How does an antibody grip a surface crowded with negative charge? The target is a RimJ/RimL family protein N-acetyltransferase from Streptoalloteichus, and the site mixes acidic helix and loop residues with exposed backbone and hydrophobic patches. Burying a carboxylate costs it its water, so a binder must offer something in exchange. All structures and changes in binding described here are computed, and none has been measured.

Target: MPVPELLTPRLRLRPLTPADADPLYELLRHPDAARFLPFPVTRELVRDHVEELLAADNPDGLGSYSWEDRETGEFVGHGDLRPCEETGDGRVEMGWYLLSARQGRGLATEAARAVLDHAYGTVGVDQVIALVHEENEPSVRIARRLGFVEESRGTYYGGPHILFARSGDD

Starting antibody Fv: VH: QVQLQQPGAELVKPGASVKLSCKASGYTFIFKPMNWVKQRPGQGLEWIGNVYPLSGKTNYNEKFKNKATLTVDTSSSTAYMQLSSLTSDDSAFYYCVRGGGGKDIYWGQGTLVTVSA VL: EIVMTQAAPSVPVTPGESVSISCRSSKSLKRFKRNNELNWFLQRPGQSPQLLIYRASKRFSGVPDRFSGSGSETAFTLRTSRVEAEDVGVYYCMQSLNFPLTFGSGTKLELK

Modelled complex:
């Protein structure tokens, strides 16, 4: 089943749709995002990636989100809450991406906190991880602000990453 | 429409190496892991390891880490497994298997490796 | 390493019978809630294995509805009702929760 819609003060986080390939391409092609991705960002590869995300057989309550401005309906970002294959240990990974023009206003933290609450409360996972490229300082700051703690470092997605972990609080 | 093409057979001498191929088509190669599985004739299945073509990251079953080397060529959508220092114990079918689990799993037809003096 | 056990190496069956094949794991395969990372394959004579059931209970596309999977955590069952000749072969369970991925030893379904 697709992820449920989540609402925050400023955002609507809704399930990914095929139409999101174009706005996701524009998001990921920005140098702030593209430099940390393990593949060249092309319109064709992003479309293929969206198709794979939509076809994935995720456990109930996991999947991918498009983030929209709650008032305007405009696309502002993208996030994932999915099984992590890179660690091979059954843990659930989250990711976050925000349009460059929308950064600096706490939107990524706001969206990610809502996704974490959903993961611990509704889905019932015990722990969420995030793999953040060690040179991606904005994302490292977001992970720490969200209460993630560095567990280890290693090579993931073809580059040096910090493995952050966060357990749920009762 | 997914296809994983493997050569049918390889005859090799003890002590030699062999490089097995698995050419993928019908899906986007870089977005799904490729696994390798050993099956001796009339026997069970053993997971050797996998490779994530996007990153090149590999994971090996400890039993095979000094026997098998897994690589990919993304330009040709082909996964490779090199088996080294071959002995009669290495005579088996070797399958490439797409996916990490769930409905993504798809098996190749297998290559029969025969190690004979 | 998660050990997968299929206690029965073979099950003789008469066409039209219902049959169950068991698989146990040394650790829980539950990722969370109802998500168990257990897969069932059928290997017919002379063929590579093919996926029947994933996530313990979900039938793969094109698999006849006489096949069903059940169980959770450490104990799983594949059932096929009204066995047909094409169902002959070796049935394997596999866990896909943790590396190394591991298989049961197989259960051969034989006519007679």
């Amino acid at each position: 089943m697709p992820v449920p819609e989540l609402l925050t003060p400023r955002l609507r986080l809704r399930p990914l749709t095929p139409a999101d390939a174009d706005p996701l391409y524009e998001l990921l092609r920005h140098p702030d995002a593209a430099r940390f991705l393990p593949f060249p960002v092309t319109r064709e590869l992003v479309r293929d990636h969206v198709e794979e995300l939509l076809a994935a057989d995720n456990p109930d309550g996991l999947g991918s989100y498009s983030w929209e401005d709650r008032e305007t309906g405009e696309f502002v970002g993208h996030g994932d809450l999915r099984p992590c294959e890179e660690t091979g240990d059954g843990r659930v990974e989250m990711g976050w991406y925000l349009l460059s023009a929308r950064q600096g206003r706490g939107l990524a933290t706001e969206a990610a906190r809502a996704v974490l609450d959903h993961a611990y409360g509704t889905v019932g996972v015990d722990q969420v991880i995030a793999l953040v490229h060690e040179e991606n300082e904005p994302s490292v700051r977001i992970a720490r602000r969200l209460g993630f703690v560095e567990e280890s470092r290693g090579t993931y997605y073809g580059g040096p990453h910090i493995l952050f972990a966060r357990s749920g609080d009762d | 429409q997914v296809q994983l093409q493997q050569p049918g057979a390889e005859l090799v001498k003890p002590g030699a190496s062999v490089k097995l191929s698995c050419k993928a088509s019908g899906y986007t190669f870089i977005f799904k892991p490729m696994n390798w599985v050993k099956q001796r004739p009339g026997q069970g299945l053993e997971w050797i390891g996998n490779v994530y073509p996007l990153s090149g990251k590999t994971n090996y079953n400890e039993k095979f880490k000094n026997k098998a080397t897994l690589t990919v060529d993304t330009s040709s959508s082909t996964a490779y497994m090199q088996l080294s220092s071959l002995t009669s114990d290495d005579s088996a079918f070797y399958y490439c298997v797409r996916g990490g689990g769930g409905k993504d799993i798809y098996w190749g037809q297998g290559t029969l490796v025969t190690v004979s003096a | 390493e998660i050990v997968m056990t299929q206690a029965a190496p073979s099950v003789p069956v008469t066409p039209g019978e219902s049959v169950s094949i068991s698989c146990r794991s040394s650790k829980s395969l539950k990722r969370f809630k109802r998500n168990n990372e257990l897969n069932w394959f059928l290997q017919r004579p002379g063929q590579s294995p093919q996926l029947l059931i994933y996530r313990a209970s979900k039938r793969f596309s094109g698999v006849p509805d006489r096949f069903s999977g059940s169980g959770s955590e450490t104990a799983f069952t594949l059932r096929t009702s009204r066995v047909e000749a094409e169902d002959v072969g070796v049935y394997y369970c596999m866990q896909s929760l943790n590396f190394p991925l591991t298989f049961g030893s197989g259960t051969k379904l034989e006519l007679k």

Residues are numbered sequentially along each chain, without an antibody numbering scheme. Each round makes replacements in the current lead, which at first is this Fv.

Problem: We replace F to W at heavy-chain position 31, in CDR-H1. Is the variant predicted to be at least as good as the current lead?

Solution: Yes, it matches it. The phenylalanine rests against target F39 and the helix residues D48, H49 and E52. Tryptophan keeps all but D48, suggesting that a larger ring fits without adding anything. The lead stays.

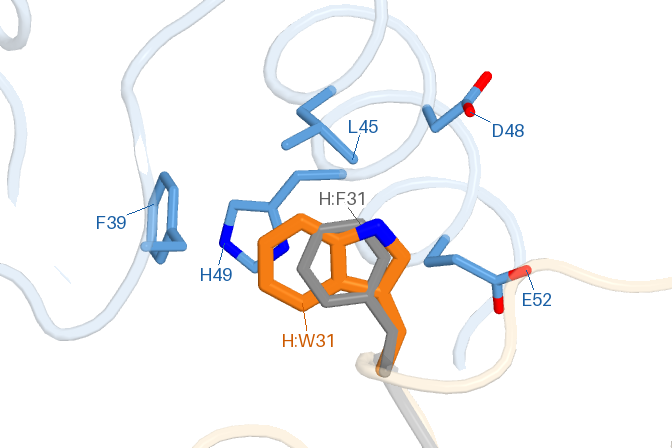
Heavy-chain F to W at position 31, with the old side chain gray, the new one orange, and target F39, L45, D48, H49 and E52 blue. Only one of the repeated predictions is pictured each time, with dashes for its possible hydrogen bonds; the discussion ignores those that don't recur across predictions.

Problem: Take G to H at heavy-chain position 100 and N to S at light-chain position 35. Where does this variant stand against the current lead?

Solution: Ahead, in the prediction. In CDR-H3, glycine has no lasting contact, whereas histidine reaches target E85. In CDR-L1, serine lies against target P59 as asparagine does. Light-chain Y54 and L97 also gain hydrogen bonds, to target D57 and the G90 backbone. We cannot divide the credit, and both replacements carry forward.

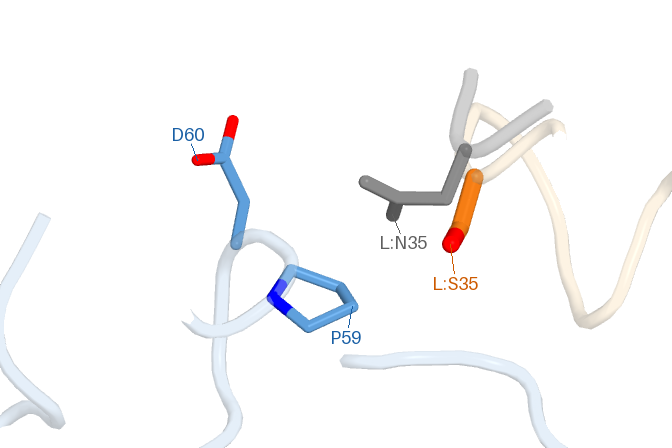
Light-chain N to S at position 35, beside target P59 and D60.

Problem: Consider H to G at heavy-chain position 100, with light-chain S to N at position 35 and P to T at position 100. Is predicted binding increased, decreased or unchanged?

Solution: Decreased. Glycine gives up target E85, although asparagine adds a hydrogen bond to the target D60 backbone. Light-chain position 100 has no steady contact with either residue. Undoing the previous round may explain the loss, but threonine could contribute. We keep the lead.

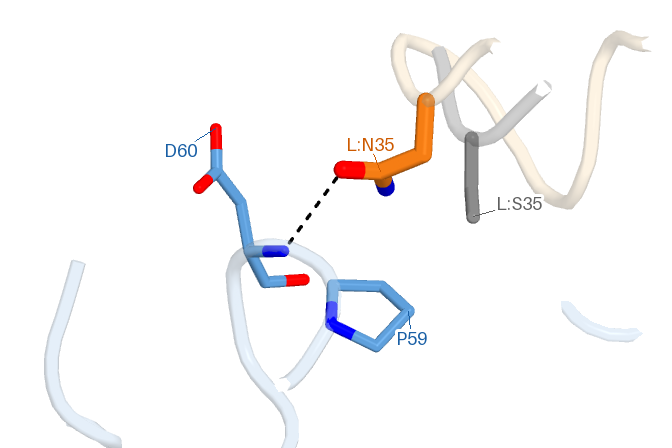
Light-chain S to N at position 35, beside target P59 and D60.

Problem: Is a variant with T to I at heavy-chain position 28 and N to L at light-chain position 98 worth synthesizing for tighter binding?

Solution: No, it is predicted to bind worse. Threonine in CDR-H1 grazes target D48 and E52, and isoleucine settles against D48. In CDR-L3, leucine takes over asparagine's contact with target D89. Both put hydrocarbon beside a carboxylate, a plausible cost, and neither is kept.

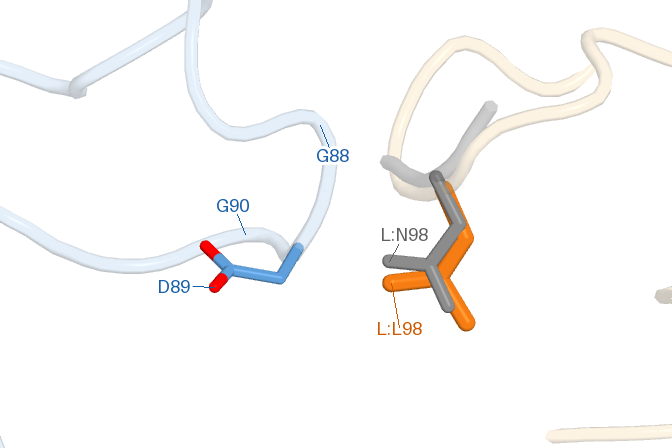
Light-chain N to L at position 98, beside target G88, D89 and G90.

Problem: If the current lead acquires heavy-chain Y to S at position 27 and P to S at position 33, which way does predicted binding move?

Solution: Sharply downward, with no reliable model of the complex. In the lead, the tyrosine makes no steady target contact and the proline only brushes target E85, so contacts explain little. These residues may help shape CDR-H1, and we retain them.

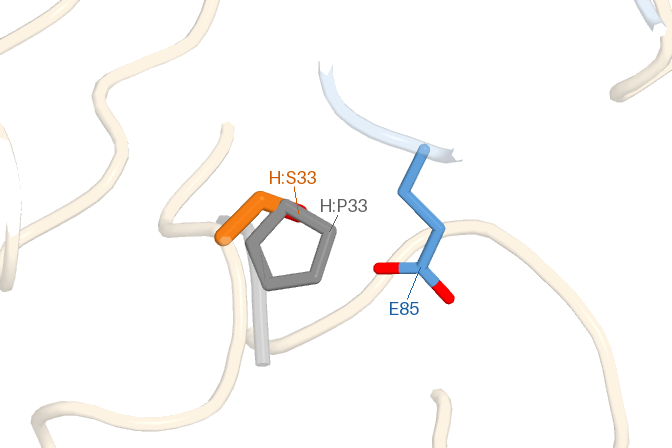
Heavy-chain P to S at position 33, near target E85.

Problem: Does P to R at heavy-chain position 33 give a binder predicted to be at least as good as the current lead?

Solution: Yes, and it surpasses it. Where proline hardly reaches target E85, arginine hydrogen-bonds to the backbone of E85 and E86 and lies against G88. Its length and positively charged, hydrogen-donating tip seem well suited to this acidic loop. This replacement acts alone, so it earns the credit and joins the lead.

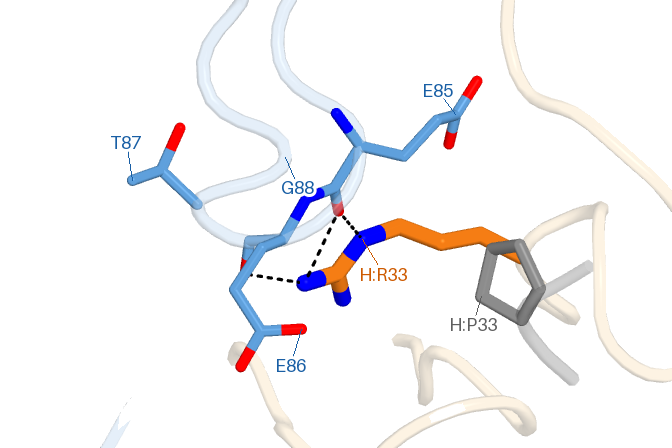
Heavy-chain P to R at position 33, beside the target loop from E85 to G88.

Problem: Where do K to R at heavy-chain position 103 and F to T at light-chain position 32 place us relative to the current lead?

Solution: Ahead, by prediction. In CDR-H3, arginine keeps lysine's contacts with target D57 and adds a salt bridge. Threonine in CDR-L1 retains target L62 and V123 but gives up phenylalanine's contacts with P59, V92 and V125. Meanwhile heavy-chain R33 forms salt bridges with target E85 and E86. Better charge pairing may outweigh the lost packing, and both replacements are adopted.

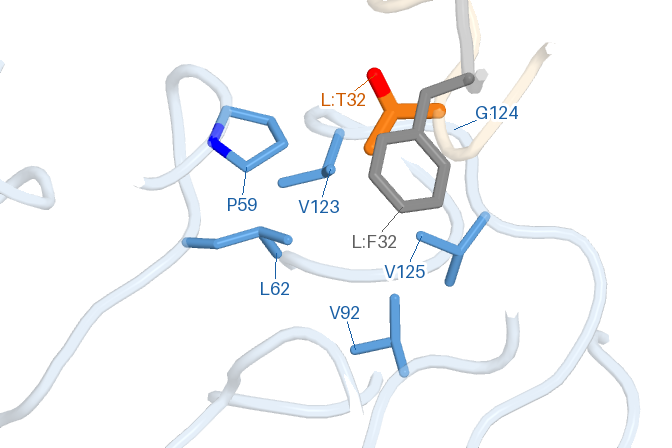
Light-chain F to T at position 32, among target P59, L62, V92, V123 and V125.

Problem: Combine F to I at heavy-chain position 31 with light-chain R to Y at position 31 and F to K at position 99. How would you classify the predicted effect?

Solution: Greatly decreased, and the complex cannot be modelled with confidence. In the lead, heavy-chain F31 covers the target helix, light-chain R31 meets target P83, G90 and V92, and light-chain F99 sits on target G88. With all these disturbed together, we cannot assign blame. The lead stands.

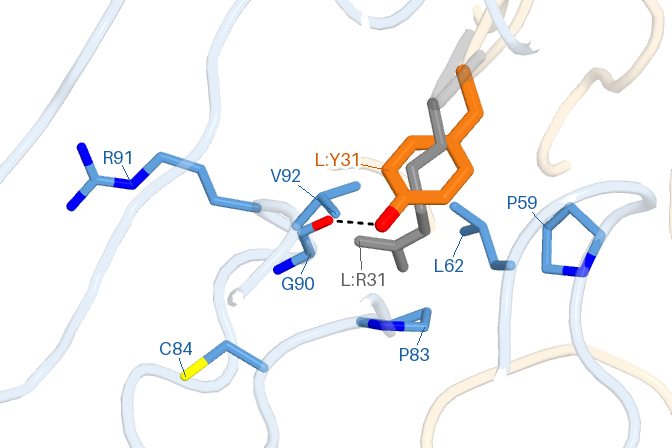
Light-chain R to Y at position 31, near target P83, G90 and V92.

Problem: For tighter binding, would you synthesize the variant with F to N at heavy-chain position 31 and F to H at light-chain position 99?

Solution: No, its predicted binding is far worse. Histidine preserves the packing and backbone hydrogen bond at target G88. Asparagine, however, only skims the target helix and loses H49. That makes the missing phenylalanine on the helix the likelier cause, though it is not isolated. Neither is kept.

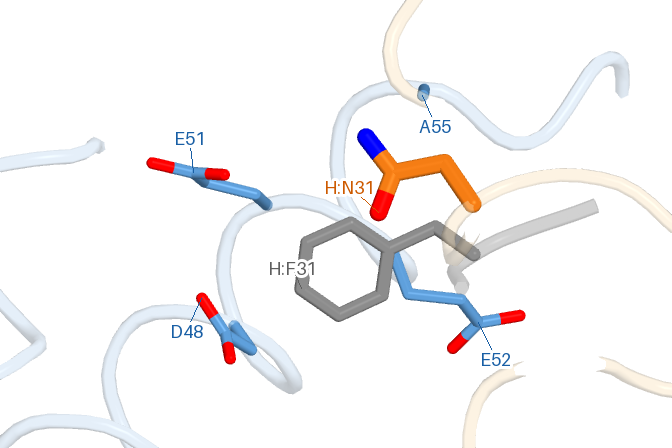
Heavy-chain F to N at position 31, near target D48, E51, E52 and A55, with the old binder laid onto the new pose.

Problem: Suppose we make only F to L at heavy-chain position 31. In which direction is binding expected to move?

Solution: Steeply downward. Leucine touches the same target D48, H49 and E52, so the local contacts do not explain the drop, though heavy-chain Y52 loses target Y157 elsewhere. Since tryptophan is tolerated in the starting design, a flat aromatic face may matter more than hydrophobicity alone. Phenylalanine stays.

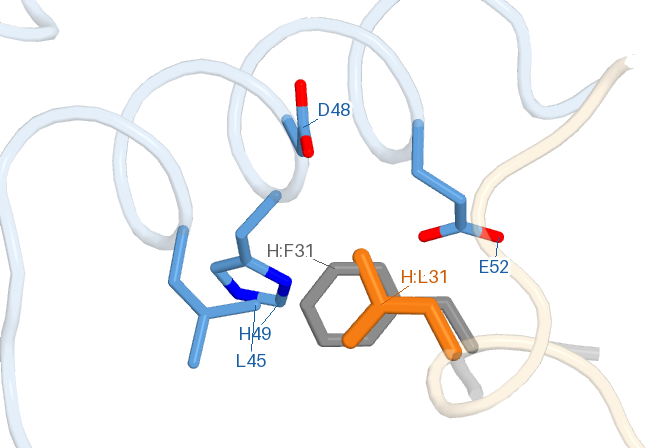
Heavy-chain F to L at position 31, against target L45, D48, H49 and E52.

Problem: Try F to Y at heavy-chain position 31, with light-chain Y to H at position 54 and L to S at position 97. Is this predicted to equal or beat the current lead?

Solution: No, it falls far short. The new tyrosine keeps target E52 but loses D48 and H49. Histidine at framework position 54 loosens the contact with target D57, and serine loses leucine's packing and backbone hydrogen bond at target G90. An aromatic residue at heavy-chain 31 is thus no guarantee, although any of these losses could be responsible. We discard them all.

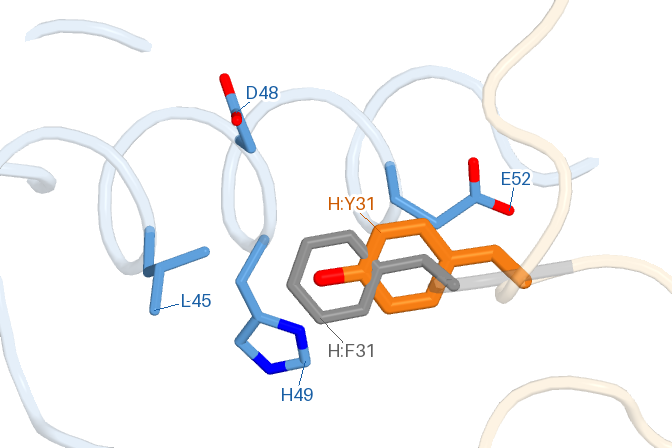
Heavy-chain F to Y at position 31, against target L45, D48, H49 and E52.

Problem: In CDR-H2, we make heavy-chain Y to R at position 52 and L to Q at position 54. Where does the variant stand?

Solution: Far behind the current lead, as predicted binding goes. Arginine keeps tyrosine's contact with target Y157 and gains a salt bridge to E86, but heavy-chain K57 loses its own bridge to that residue. Glutamine holds target P38 while losing leucine's contact with F39. We seem to exchange one ion pair for another and sacrifice hydrophobic packing, so the lead is unchanged.

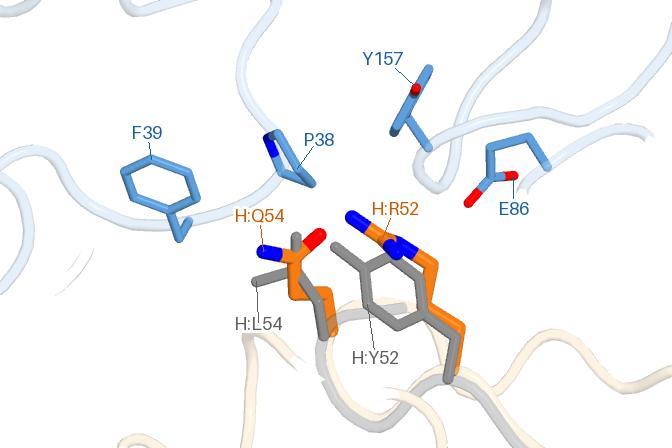
Heavy-chain Y to R at position 52 and L to Q at position 54, near target P38, F39, E86 and Y157.

Problem: Take R to F at heavy-chain position 33, with light-chain E to R at position 37 and F to L at position 99. Does predicted binding increase, decrease or hold?

Solution: It decreases greatly, and no trustworthy pose emerges. Phenylalanine cannot reproduce arginine's salt bridges to target E85 and E86, a likely cost. Yet the light-chain replacements also alter residues that graze target P59 and contact G88, so the cause remains uncertain. None carries forward.

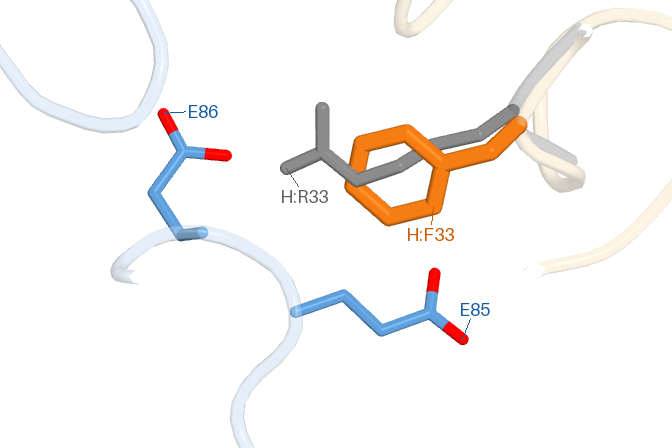
Heavy-chain R to F at position 33, near target E85 and E86, with the variant laid onto the earlier design's pose.

Problem: Is S to G at heavy-chain position 55 worth synthesizing if we want tighter binding?

Solution: Probably not, since predicted binding looks unchanged. Serine touches target Y157 and glycine does not, and heavy-chain Y52 loses that contact too. This edge of the interface appears to contribute little. The lead keeps its serine.

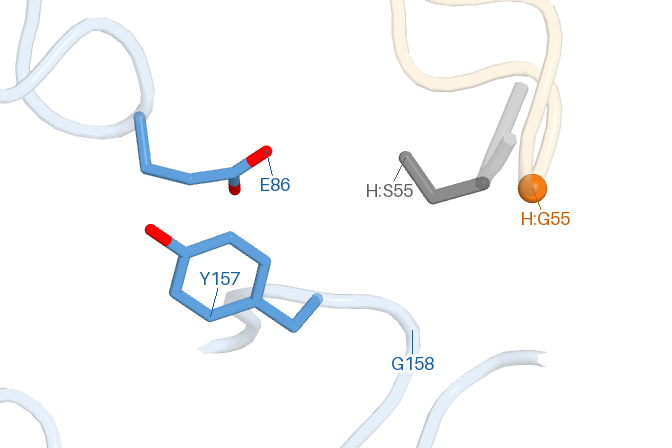
Heavy-chain S to G at position 55, near target E86, Y157 and G158.

Problem: Give the current lead K to S at heavy-chain position 57, with light-chain R to L at position 31 and F to Y at position 99. Which way is binding expected to go?

Solution: Upward. Serine trades lysine's salt bridge to target E86 for a side-chain hydrogen bond. Leucine loses arginine's hold on target G90 but keeps the hydrophobic P83 and V92. Tyrosine preserves the G88 contacts, adds packing on target E85 and T87, and hydrogen-bonds to the E85 backbone, presumably through its hydroxyl. The set succeeds while shedding positive charge, which suggests that placement matters more than total charge. All three enter the lead.

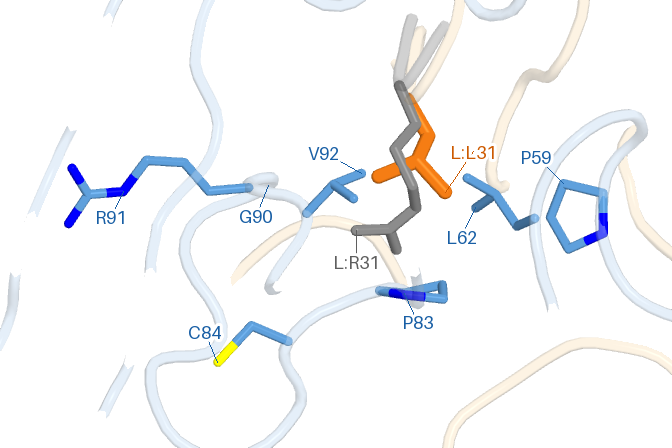
Light-chain R to L at position 31, near target P83, G90 and V92.

Problem: With N to H at heavy-chain position 59, is the variant predicted to be at least as good as the current lead?

Solution: Yes, it is about level. Asparagine in CDR-H2 brushes target E85 and E86, whereas histidine lies against E86 and hydrogen-bonds to its backbone. Heavy-chain R33 loses its packing on E86, so the changes may cancel. The lead stays.

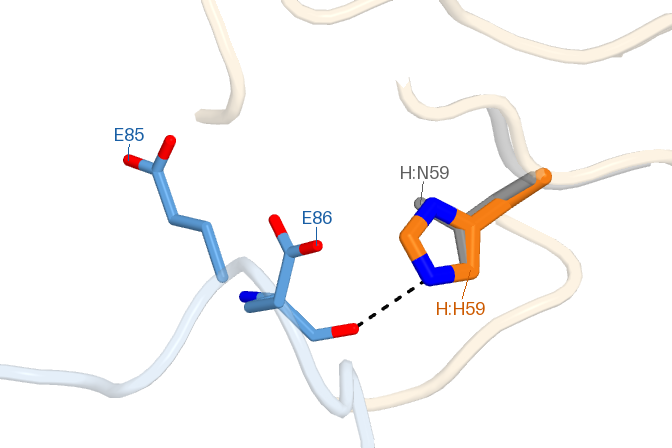
Heavy-chain N to H at position 59, beside target E85 and E86.

The best design is therefore the lead from round 15, predicted to bind far better than the start and modelled with a confident interface. It carries heavy-chain R33, S57, H100 and R103, and light-chain L31, T32, S35 and Y99.

Final sequence: VH: QVQLQQPGAELVKPGASVKLSCKASGYTFIFKRMNWVKQRPGQGLEWIGNVYPLSGSTNYNEKFKNKATLTVDTSSSTAYMQLSSLTSDDSAFYYCVRGHGGRDIYWGQGTLVTVSA VL: EIVMTQAAPSVPVTPGESVSISCRSSKSLKLTKRSNELNWFLQRPGQSPQLLIYRASKRFSGVPDRFSGSGSETAFTLRTSRVEAEDVGVYYCMQSLNYPLTFGSGTKLELK

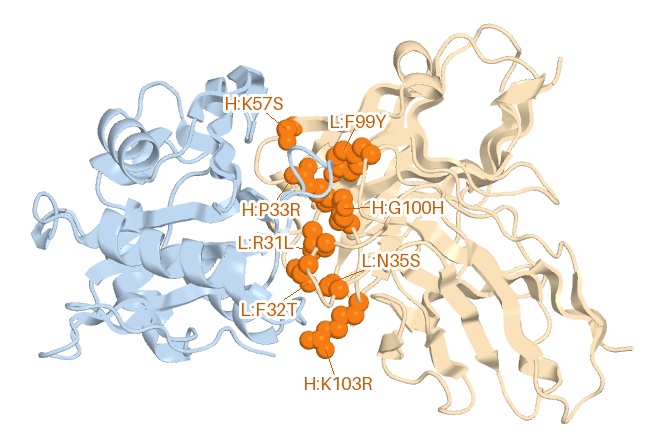
The final complex, with the target pale blue, the binder pale orange, and side chains that differ from the start as orange spheres.

What does this target want? The predictions favor arginine at heavy-chain 33 for target E85 and E86, and phenylalanine at heavy-chain 31 for the helix at D48, H49 and E52, with heavy-chain K32 pairing with E52. Around target D57, they favor cations and hydrogen-bond donors: heavy-chain R103 and light-chain Y54, R55 and K58.

On evidence from combined replacements, they also favor light-chain L97, N98 and Y99 along the target loop from E85 to G90, and leucines on the hydrophobic patches, heavy-chain L54 at target P38 and F39 and light-chain L31 at target P83 and V92. Heavy-chain positions 55 and 59 look more forgiving. The predictions argue against a nonaromatic residue at heavy-chain 31 and, less directly, against hydrocarbon in place of polar groups beside carboxylates, or an added charge that merely takes a neighbor's partner.